Mutating a nanobody against a sirohydrochlorin cobaltochelatase

The starting design was a 113-residue nanobody with no reliably modelled position on its target, a sirohydrochlorin cobaltochelatase from Planctomycetota (possibly a single domain of it). All structures and outcomes here were computed, not measured.

Target sequence: MQWLHDDTGTDSLGIVLIAHGSRRQSANEELERVAEGLRSRGFGCVVPSYLELAHPLIVEGGDICVTRGAKTILLLPYFLSSGRHVAEDLERARKELQERYADKVFLLAGPLGPHSLLVDILQQRVAEALVERDHISTSAQVD

Starting nanobody: QVQLQESGGGLVQPGGSLRLSCAASGTGAGIYSVGWYRQAPGKERELVASIFRRGKIDYAESVEGRFTISRDNVKNTLYLQMNSLKPEDTAMYYCRDYETLSWGQGTQVTVSS

The predicted pose of the binder on its target:
Amino acid sequence: MQWLHDDTGTDSLGIVLIAHGSRRQSANEELERVAEGLRSRGFGCVVPSYLELAHPLIVEGGDICVTRGAKTILLLPYFLSSGRHVAEDLERARKELQERYADKVFLLAGPLGPHSLLVDILQQRVAEALVERDHISTSAQVD
Amino acid sequence: QVQLQESGGGLVQPGGSLRLSCAASGTGAGIYSVGWYRQAPGKERELVASIFRRGKIDYAESVEGRFTISRDNVKNTLYLQMNSLKPEDTAMYYCRDYETLSWGQGTQVTVSS
Repeated sequence: MQWLHDDTGTDSLGIVLIAHGSRRQSANEELERVAEGLRSRGFGCVVPSYLELAHPLIVEGGDICVTRGAKTILLLPYFLSSGRHVAEDLERARKELQERYADKVFLLAGPLGPHSLLVDILQQRVAEALVERDHISTSAQVD
Repeated sequence: QVQLQESGGGLVQPGGSLRLSCAASGTGAGIYSVGWYRQAPGKERELVASIFRRGKIDYAESVEGRFTISRDNVKNTLYLQMNSLKPEDTAMYYCRDYETLSWGQGTQVTVSS
């Protein structure tokens, strides 16, 4: 295998995919589906991780990535936006991991928004709701 | 590839104790970053306790002081010692491997009043 790849860096890239977390495990399962989506696109190390209320927490997610051989670890927020406290928590976690593993590189991505693809998602949600409206009208006649 | 099997559940009186086990098997099996979850009838599955590869342990507030998580890396087994059991601890208990995202099949704990 040549040292350079078409997708340079993904062989040693670990992703800490981050949500807020919930005591309800069914609410945390959405992040697991997103992680699997990333894996199907060739990201071999994707670890769902949480700010609070669920495990692993962010720092433990980073530890897992290192254990699995990652040399570059990306903290990747699954939020539409980050408020000041969340942004500070994310950067504190990045710094803690960087201090723990001086020979690794820890990066922090921005949140999902703003992004034009979010508008496409909203347009799809509008269409879905209008279908549901039509089903509600039909169901009301069944009585 | 990693298979998890819980055992040690049963029926117990309030104030009693049980020890749950979760054995890992299969290619690359190990007990490193793992946790216990539980699900009571009609409720969501919830975190009980976790132990991580570097040894950090976290407990849900409702069980802290009563439950103890531990592991035996020679036997590839995760344990949950449950003391001072209450009726609200009645649930199906599952182990989870955070590195493979695998779940066990569960073991029932019933604390009868």

Residues are numbered sequentially along each chain, and all mutations are in the nanobody. Each trial was built on and compared with the reference, the best design up to that point.

Trial 1 changed F to Y at position 52 in CDR2 and L to G at position 101 in CDR3. It ranked worse. Adding a hydroxyl to one loop and removing a hydrophobic side chain from another left the pose uncertain.

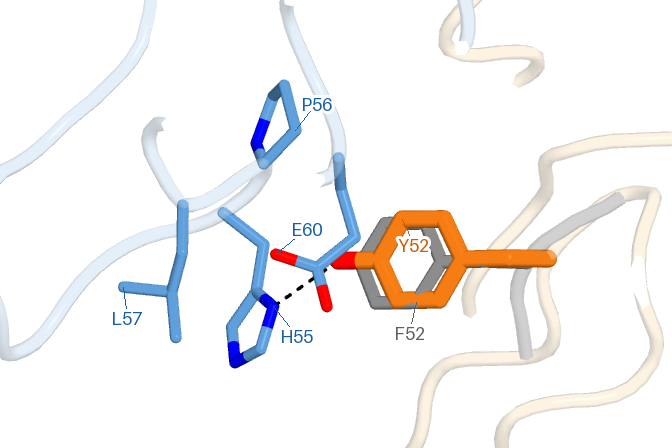
F to Y at 52 with target H55, P56, L57 and E60; close-ups show old side chains in gray, new ones in orange and target residues in blue. In every panel, a dashed line is a polar contact in that particular model; the text counts only contacts that most of the models share.

Trial 2 paired F to Y at position 52 with S to G at position 50, also in CDR2. The predicted effect was negative. Again there were no dependable contacts to explain it.

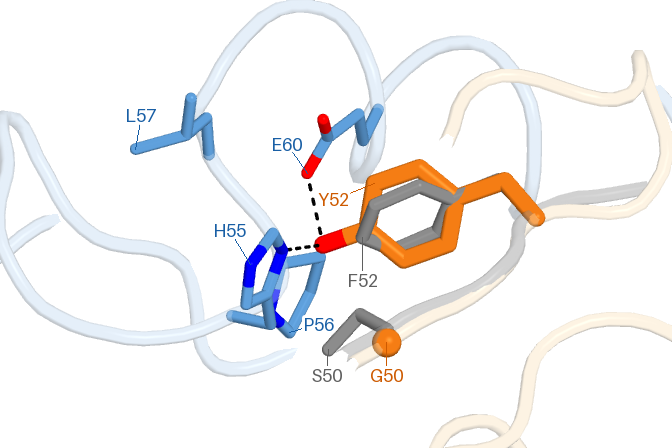
F to Y at 52 and S to G at 50, with target H55, P56, L57 and E60.

Trial 3 made two CDR2 mutations, S to Y at position 50 and K to Y at position 56, and was predicted to bind worse. Tyrosines are common in antibody interfaces, but these brought no settled pose.

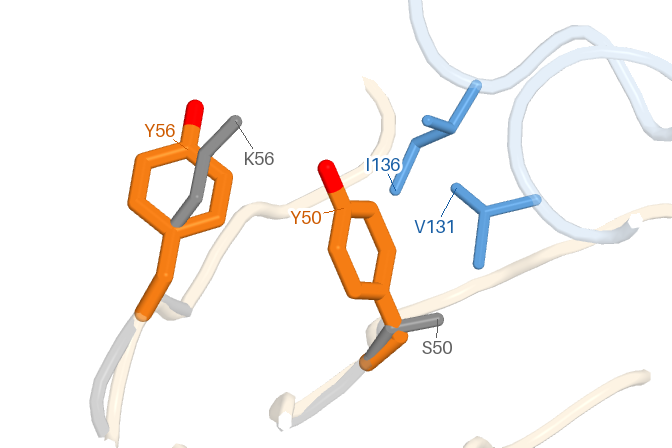
S to Y at 50 and K to Y at 56, with target V131 and I136, the old binder overlaid on the new pose.

Trial 4 combined S to Y at position 50 with K to I at position 56. This also ranked worse. An aliphatic replacement for the lysine left the placement unresolved, as the aromatic one had.

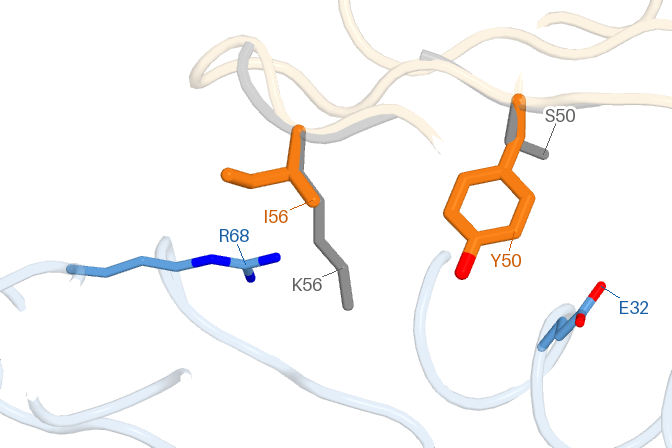
K to I at 56 and S to Y at 50, with target E32 and R68, the old binder overlaid on the new pose.

In trial 5, R to E at position 53 in CDR2 and Y to V at position 98 in CDR3 had a negative predicted effect. A charge was reversed and a ring removed, with no clear interface emerging.

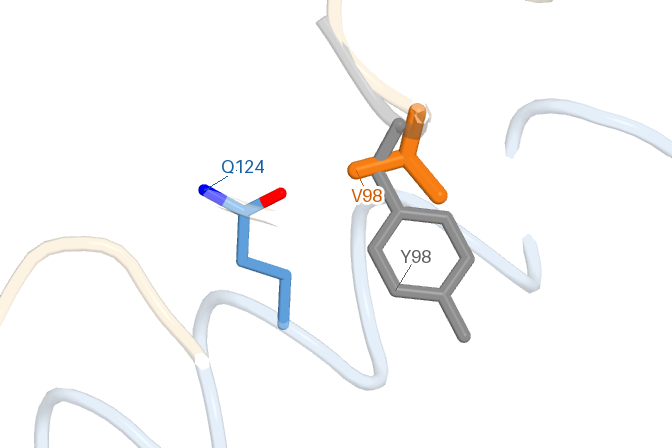
Y to V at 98 with target Q124, the old binder overlaid on the new pose.

Trial 6 changed R to Q at position 54 in CDR2 and L to F at position 101. Predicted binding was worse, and the pose remained too doubtful to say why.

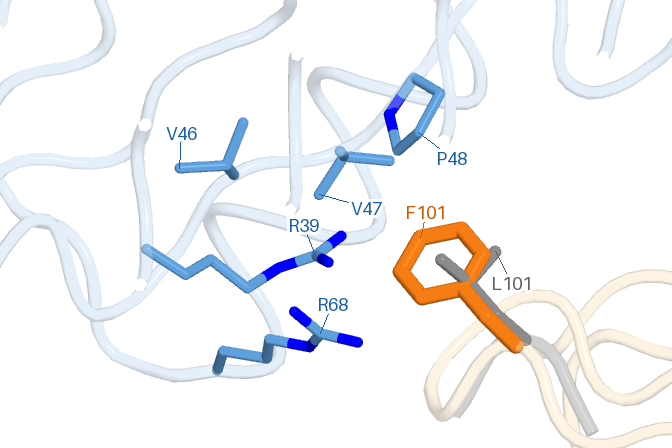
L to F at 101 with target R39, V46, V47, P48 and R68.

Trial 7 touched all three loops, with S to A at position 33, D to W at position 58 and R to Y at position 96. It ranked worse. Exchanging polar and charged groups for more hydrophobic ones did not anchor the nanobody.

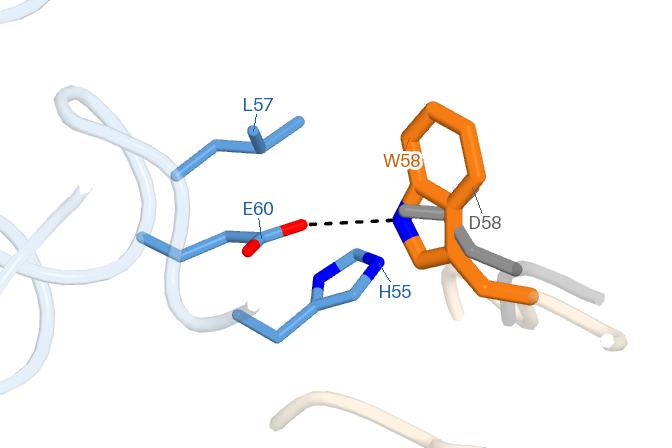
D to W at 58 with target H55, L57 and E60.

Trial 8, F to S at position 52 with R to Y at position 54, was predicted to bind worse. Shifting the aromatic ring along CDR2 gave no trustworthy contacts either.

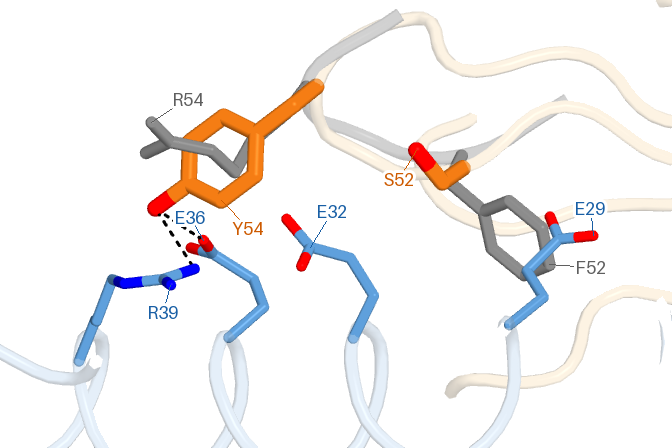
R to Y at 54 and F to S at 52, with target E29, E32, E36 and R39, the old binder overlaid on the new pose.

Trial 9 introduced S to V at position 50, R to S at position 53 and Y to F at position 98. It ranked better and became the reference. A confident pose now appeared, with the nanobody's V50 against target H55, its F98 against H55 and P56, and its S53 just grazing T67. Both V50 and F98 lack the hydroxyl of the residues they replaced, which may suit packing against histidine and proline rings. The three mutations came together, however, so none could take the credit alone.

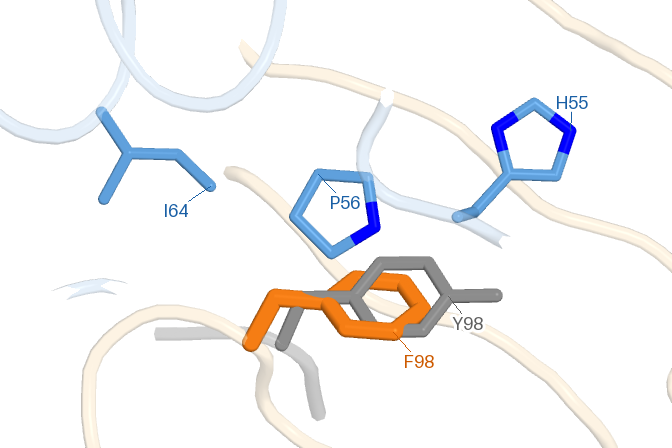
Y to F at 98 with target H55, P56 and I64.

Trial 10 changed I to L at position 31 in CDR1 and F to E at position 52, and the predicted effect was negative. Neither residue at 31 held a lasting contact. F52 had rested on target H55, P56 and E60, whereas E52 lost P56 and put a negative charge beside E60. The nanobody's S33 and S53 gained hydrogen bonds to E60, and S53 also to D63. Against that, its S33 left I64, its K56 lost a salt bridge to E60, and its D58 lost a hydrogen bond to H55. These losses may have outweighed the gains.

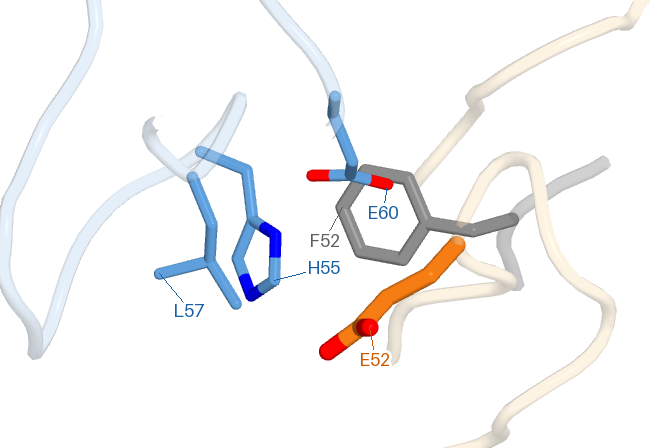
F to E at 52 with target H55, L57 and E60, the old binder overlaid on the new pose.

Trial 11 altered neighbors in CDR3, F to Y at position 98 and E to P at position 99. It was predicted to bind far worse, and the pose became uncertain. In the reference, F98 had lain against target H55 and P56, while E99 touched I64 and R68 and made a backbone hydrogen bond to R68. The restored hydroxyl may have fitted poorly, but this trial could not separate it from the proline.

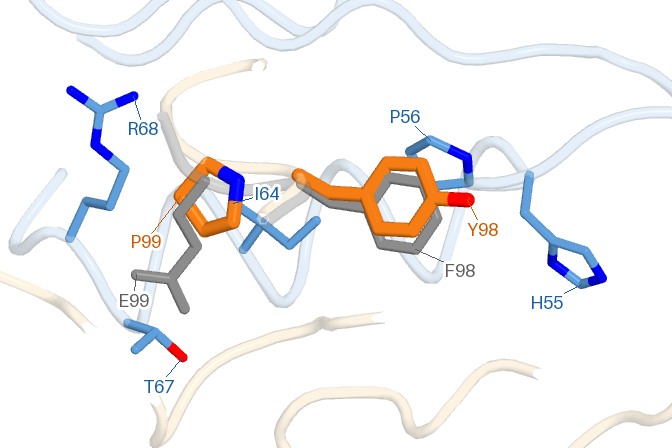
F to Y at 98 and E to P at 99, with target H55, P56, I64, T67 and R68, overlaid on the earlier pose.

Trial 12 made V to S at position 50, F to Y at position 52 and R to N at position 96, and ranked far worse. No reliable pose survived. The mutations altered two residues that packed on target H55 and removed the charge behind R96's salt bridge to target E32. Either change could have mattered.

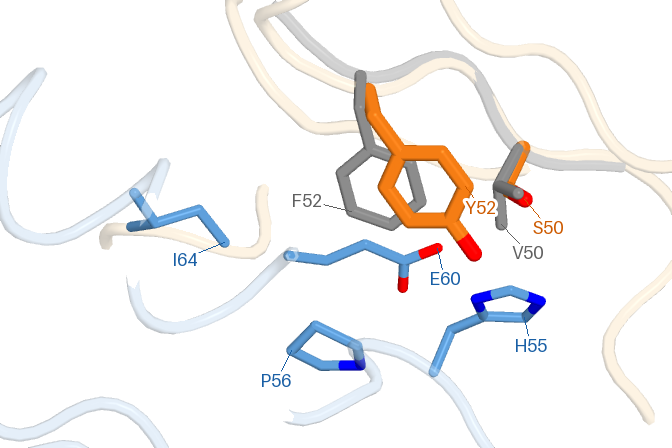
F to Y at 52 and V to S at 50, with target H55, P56, E60 and I64, overlaid on the earlier pose.

Trial 13 combined F to E at position 52 with E to P at position 99. It was predicted to bind far better, and both mutations entered the reference. P99 stopped packing on target R68 but kept the backbone hydrogen bond to it and the contact with I64. Proline can still accept such a bond through its carbonyl, and may have stiffened the loop. E52 gave up H55 and P56 and lay against the like-charged E60, which lost its salt bridge with the nanobody's K56. Meanwhile, the nanobody's Y32 gained contact with T67, and its S33 and the backbone of S53 formed hydrogen bonds to E60.

Those gains may have offset the charge repulsion, though the contacts did not fully explain so large an effect. Each mutation had ranked worse with a different partner, a reminder that a combined result is no verdict on its parts.

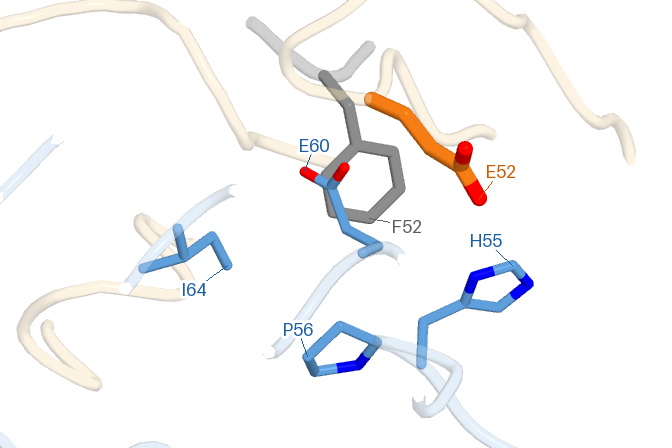
F to E at 52 with target H55, P56, E60 and I64.

Trial 14 changed S to G at position 33 and S to P at position 53. The predicted effect was strongly negative, with no dependable pose. Both serines had hydrogen-bonded to target E60, and S33 had also touched I64. Glycine has no hydroxyl, and proline has neither a hydroxyl nor a backbone NH, so the pair probably stripped E60 of its donors.

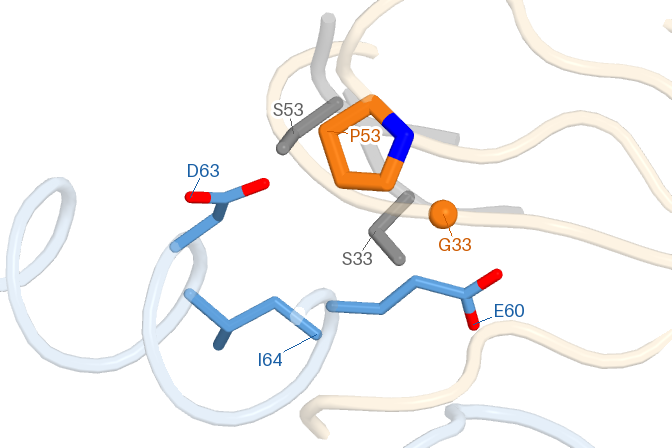
S to P at 53 and S to G at 33, with target E60, D63 and I64.

Trial 15 shortened two side chains, V to A at position 34 in CDR1 and L to V at position 101. It ranked better, and both were carried forward. Position 34 had no persistent target contact before or after, and V101 packed on target E32 and P48 as the leucine had. The nanobody's D58 lost its hydrogen bond to H55. The contacts offered no clear reason for the gain.

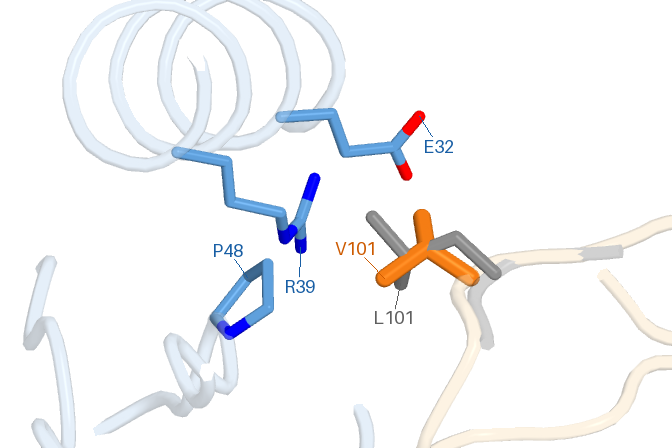
L to V at 101 with target E32, R39 and P48.

Trial 16 made S to A at position 33, R to W at position 54 and F to N at position 98. Predicted binding was far worse, and the placement became unreliable. R54 had packed on target D63 and R100, despite sharing the latter's charge. Any relief from removing that charge was perhaps outweighed by losing S33's hydroxyl at E60 and F98's ring at H55 and P56.

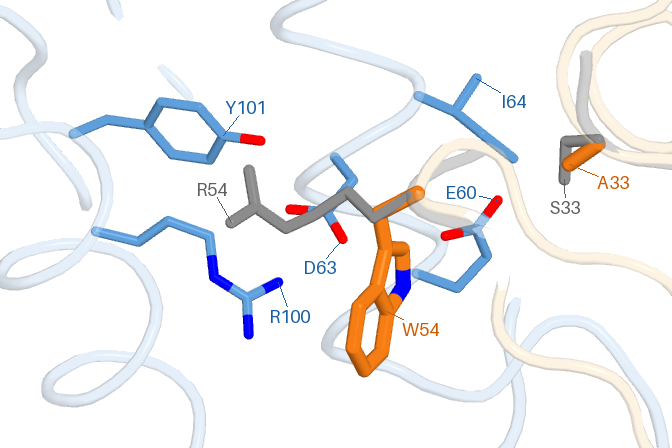
R to W at 54 and S to A at 33, with target E60, D63, I64, R100 and Y101, overlaid on the earlier pose.

Trial 17 introduced Y to D at position 32 in CDR1 and V to D at position 101, and ranked far worse. The pose was again uncertain. Y32 had covered target I64 and T67, and V101 had met target E32 and P48. Aspartate offers little nonpolar surface, and at 101 it could have been repelled by E32.

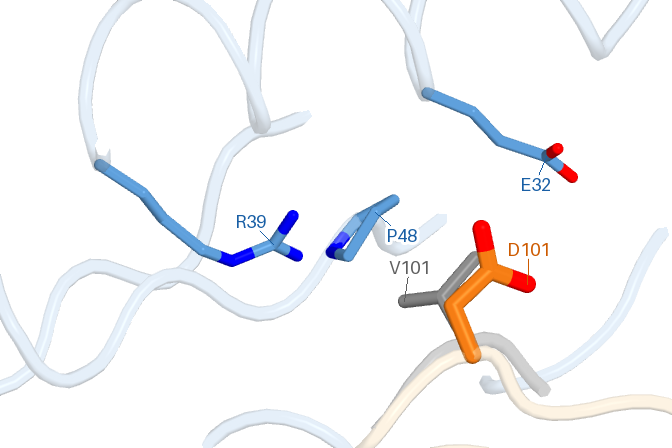
V to D at 101 with target E32, R39 and P48, overlaid on the earlier pose.

The best design overall came from trial 15. It ranked far better than the start and had a confidently predicted interface, carrying A34, V50, E52, S53, F98, P99 and V101.

Final nanobody: QVQLQESGGGLVQPGGSLRLSCAASGTGAGIYSAGWYRQAPGKERELVAVIESRGKIDYAESVEGRFTISRDNVKNTLYLQMNSLKPEDTAMYYCRDFPTVSWGQGTQVTVSS

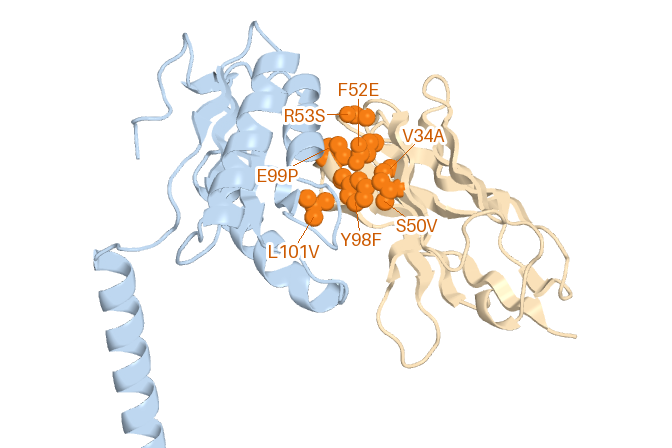
The final complex, target in pale blue and nanobody in pale orange, with side chains that differ from the start as orange spheres.

On this target, the predictions favor nonpolar packing around H55 and P56, supplied by the nanobody's V50 and F98. Along the target helix bearing E60, I64, T67 and R68, they favor small hydrogen-bond donors at nanobody positions 33 and 53, an aromatic ring at 32, and a residue at 99 that packs on I64 while its backbone bonds to R68. Near target E32, they favor a positive charge at 96 and a compact hydrophobic residue at 101. The nanobody's framework also took part, with E44 pairing with target R24 and hydrogen-bonding to S26, and W103 resting on Q25.

The like-charge pairings of nanobody E52 with target E60 and nanobody R54 with target R100 were tolerated, but not shown to help. The predictions disfavor combinations that remove the serine donors, replace F98 with a more polar residue, or put acids at 32 and 101. Because every trial changed several residues, these preferences remain inferences about each position.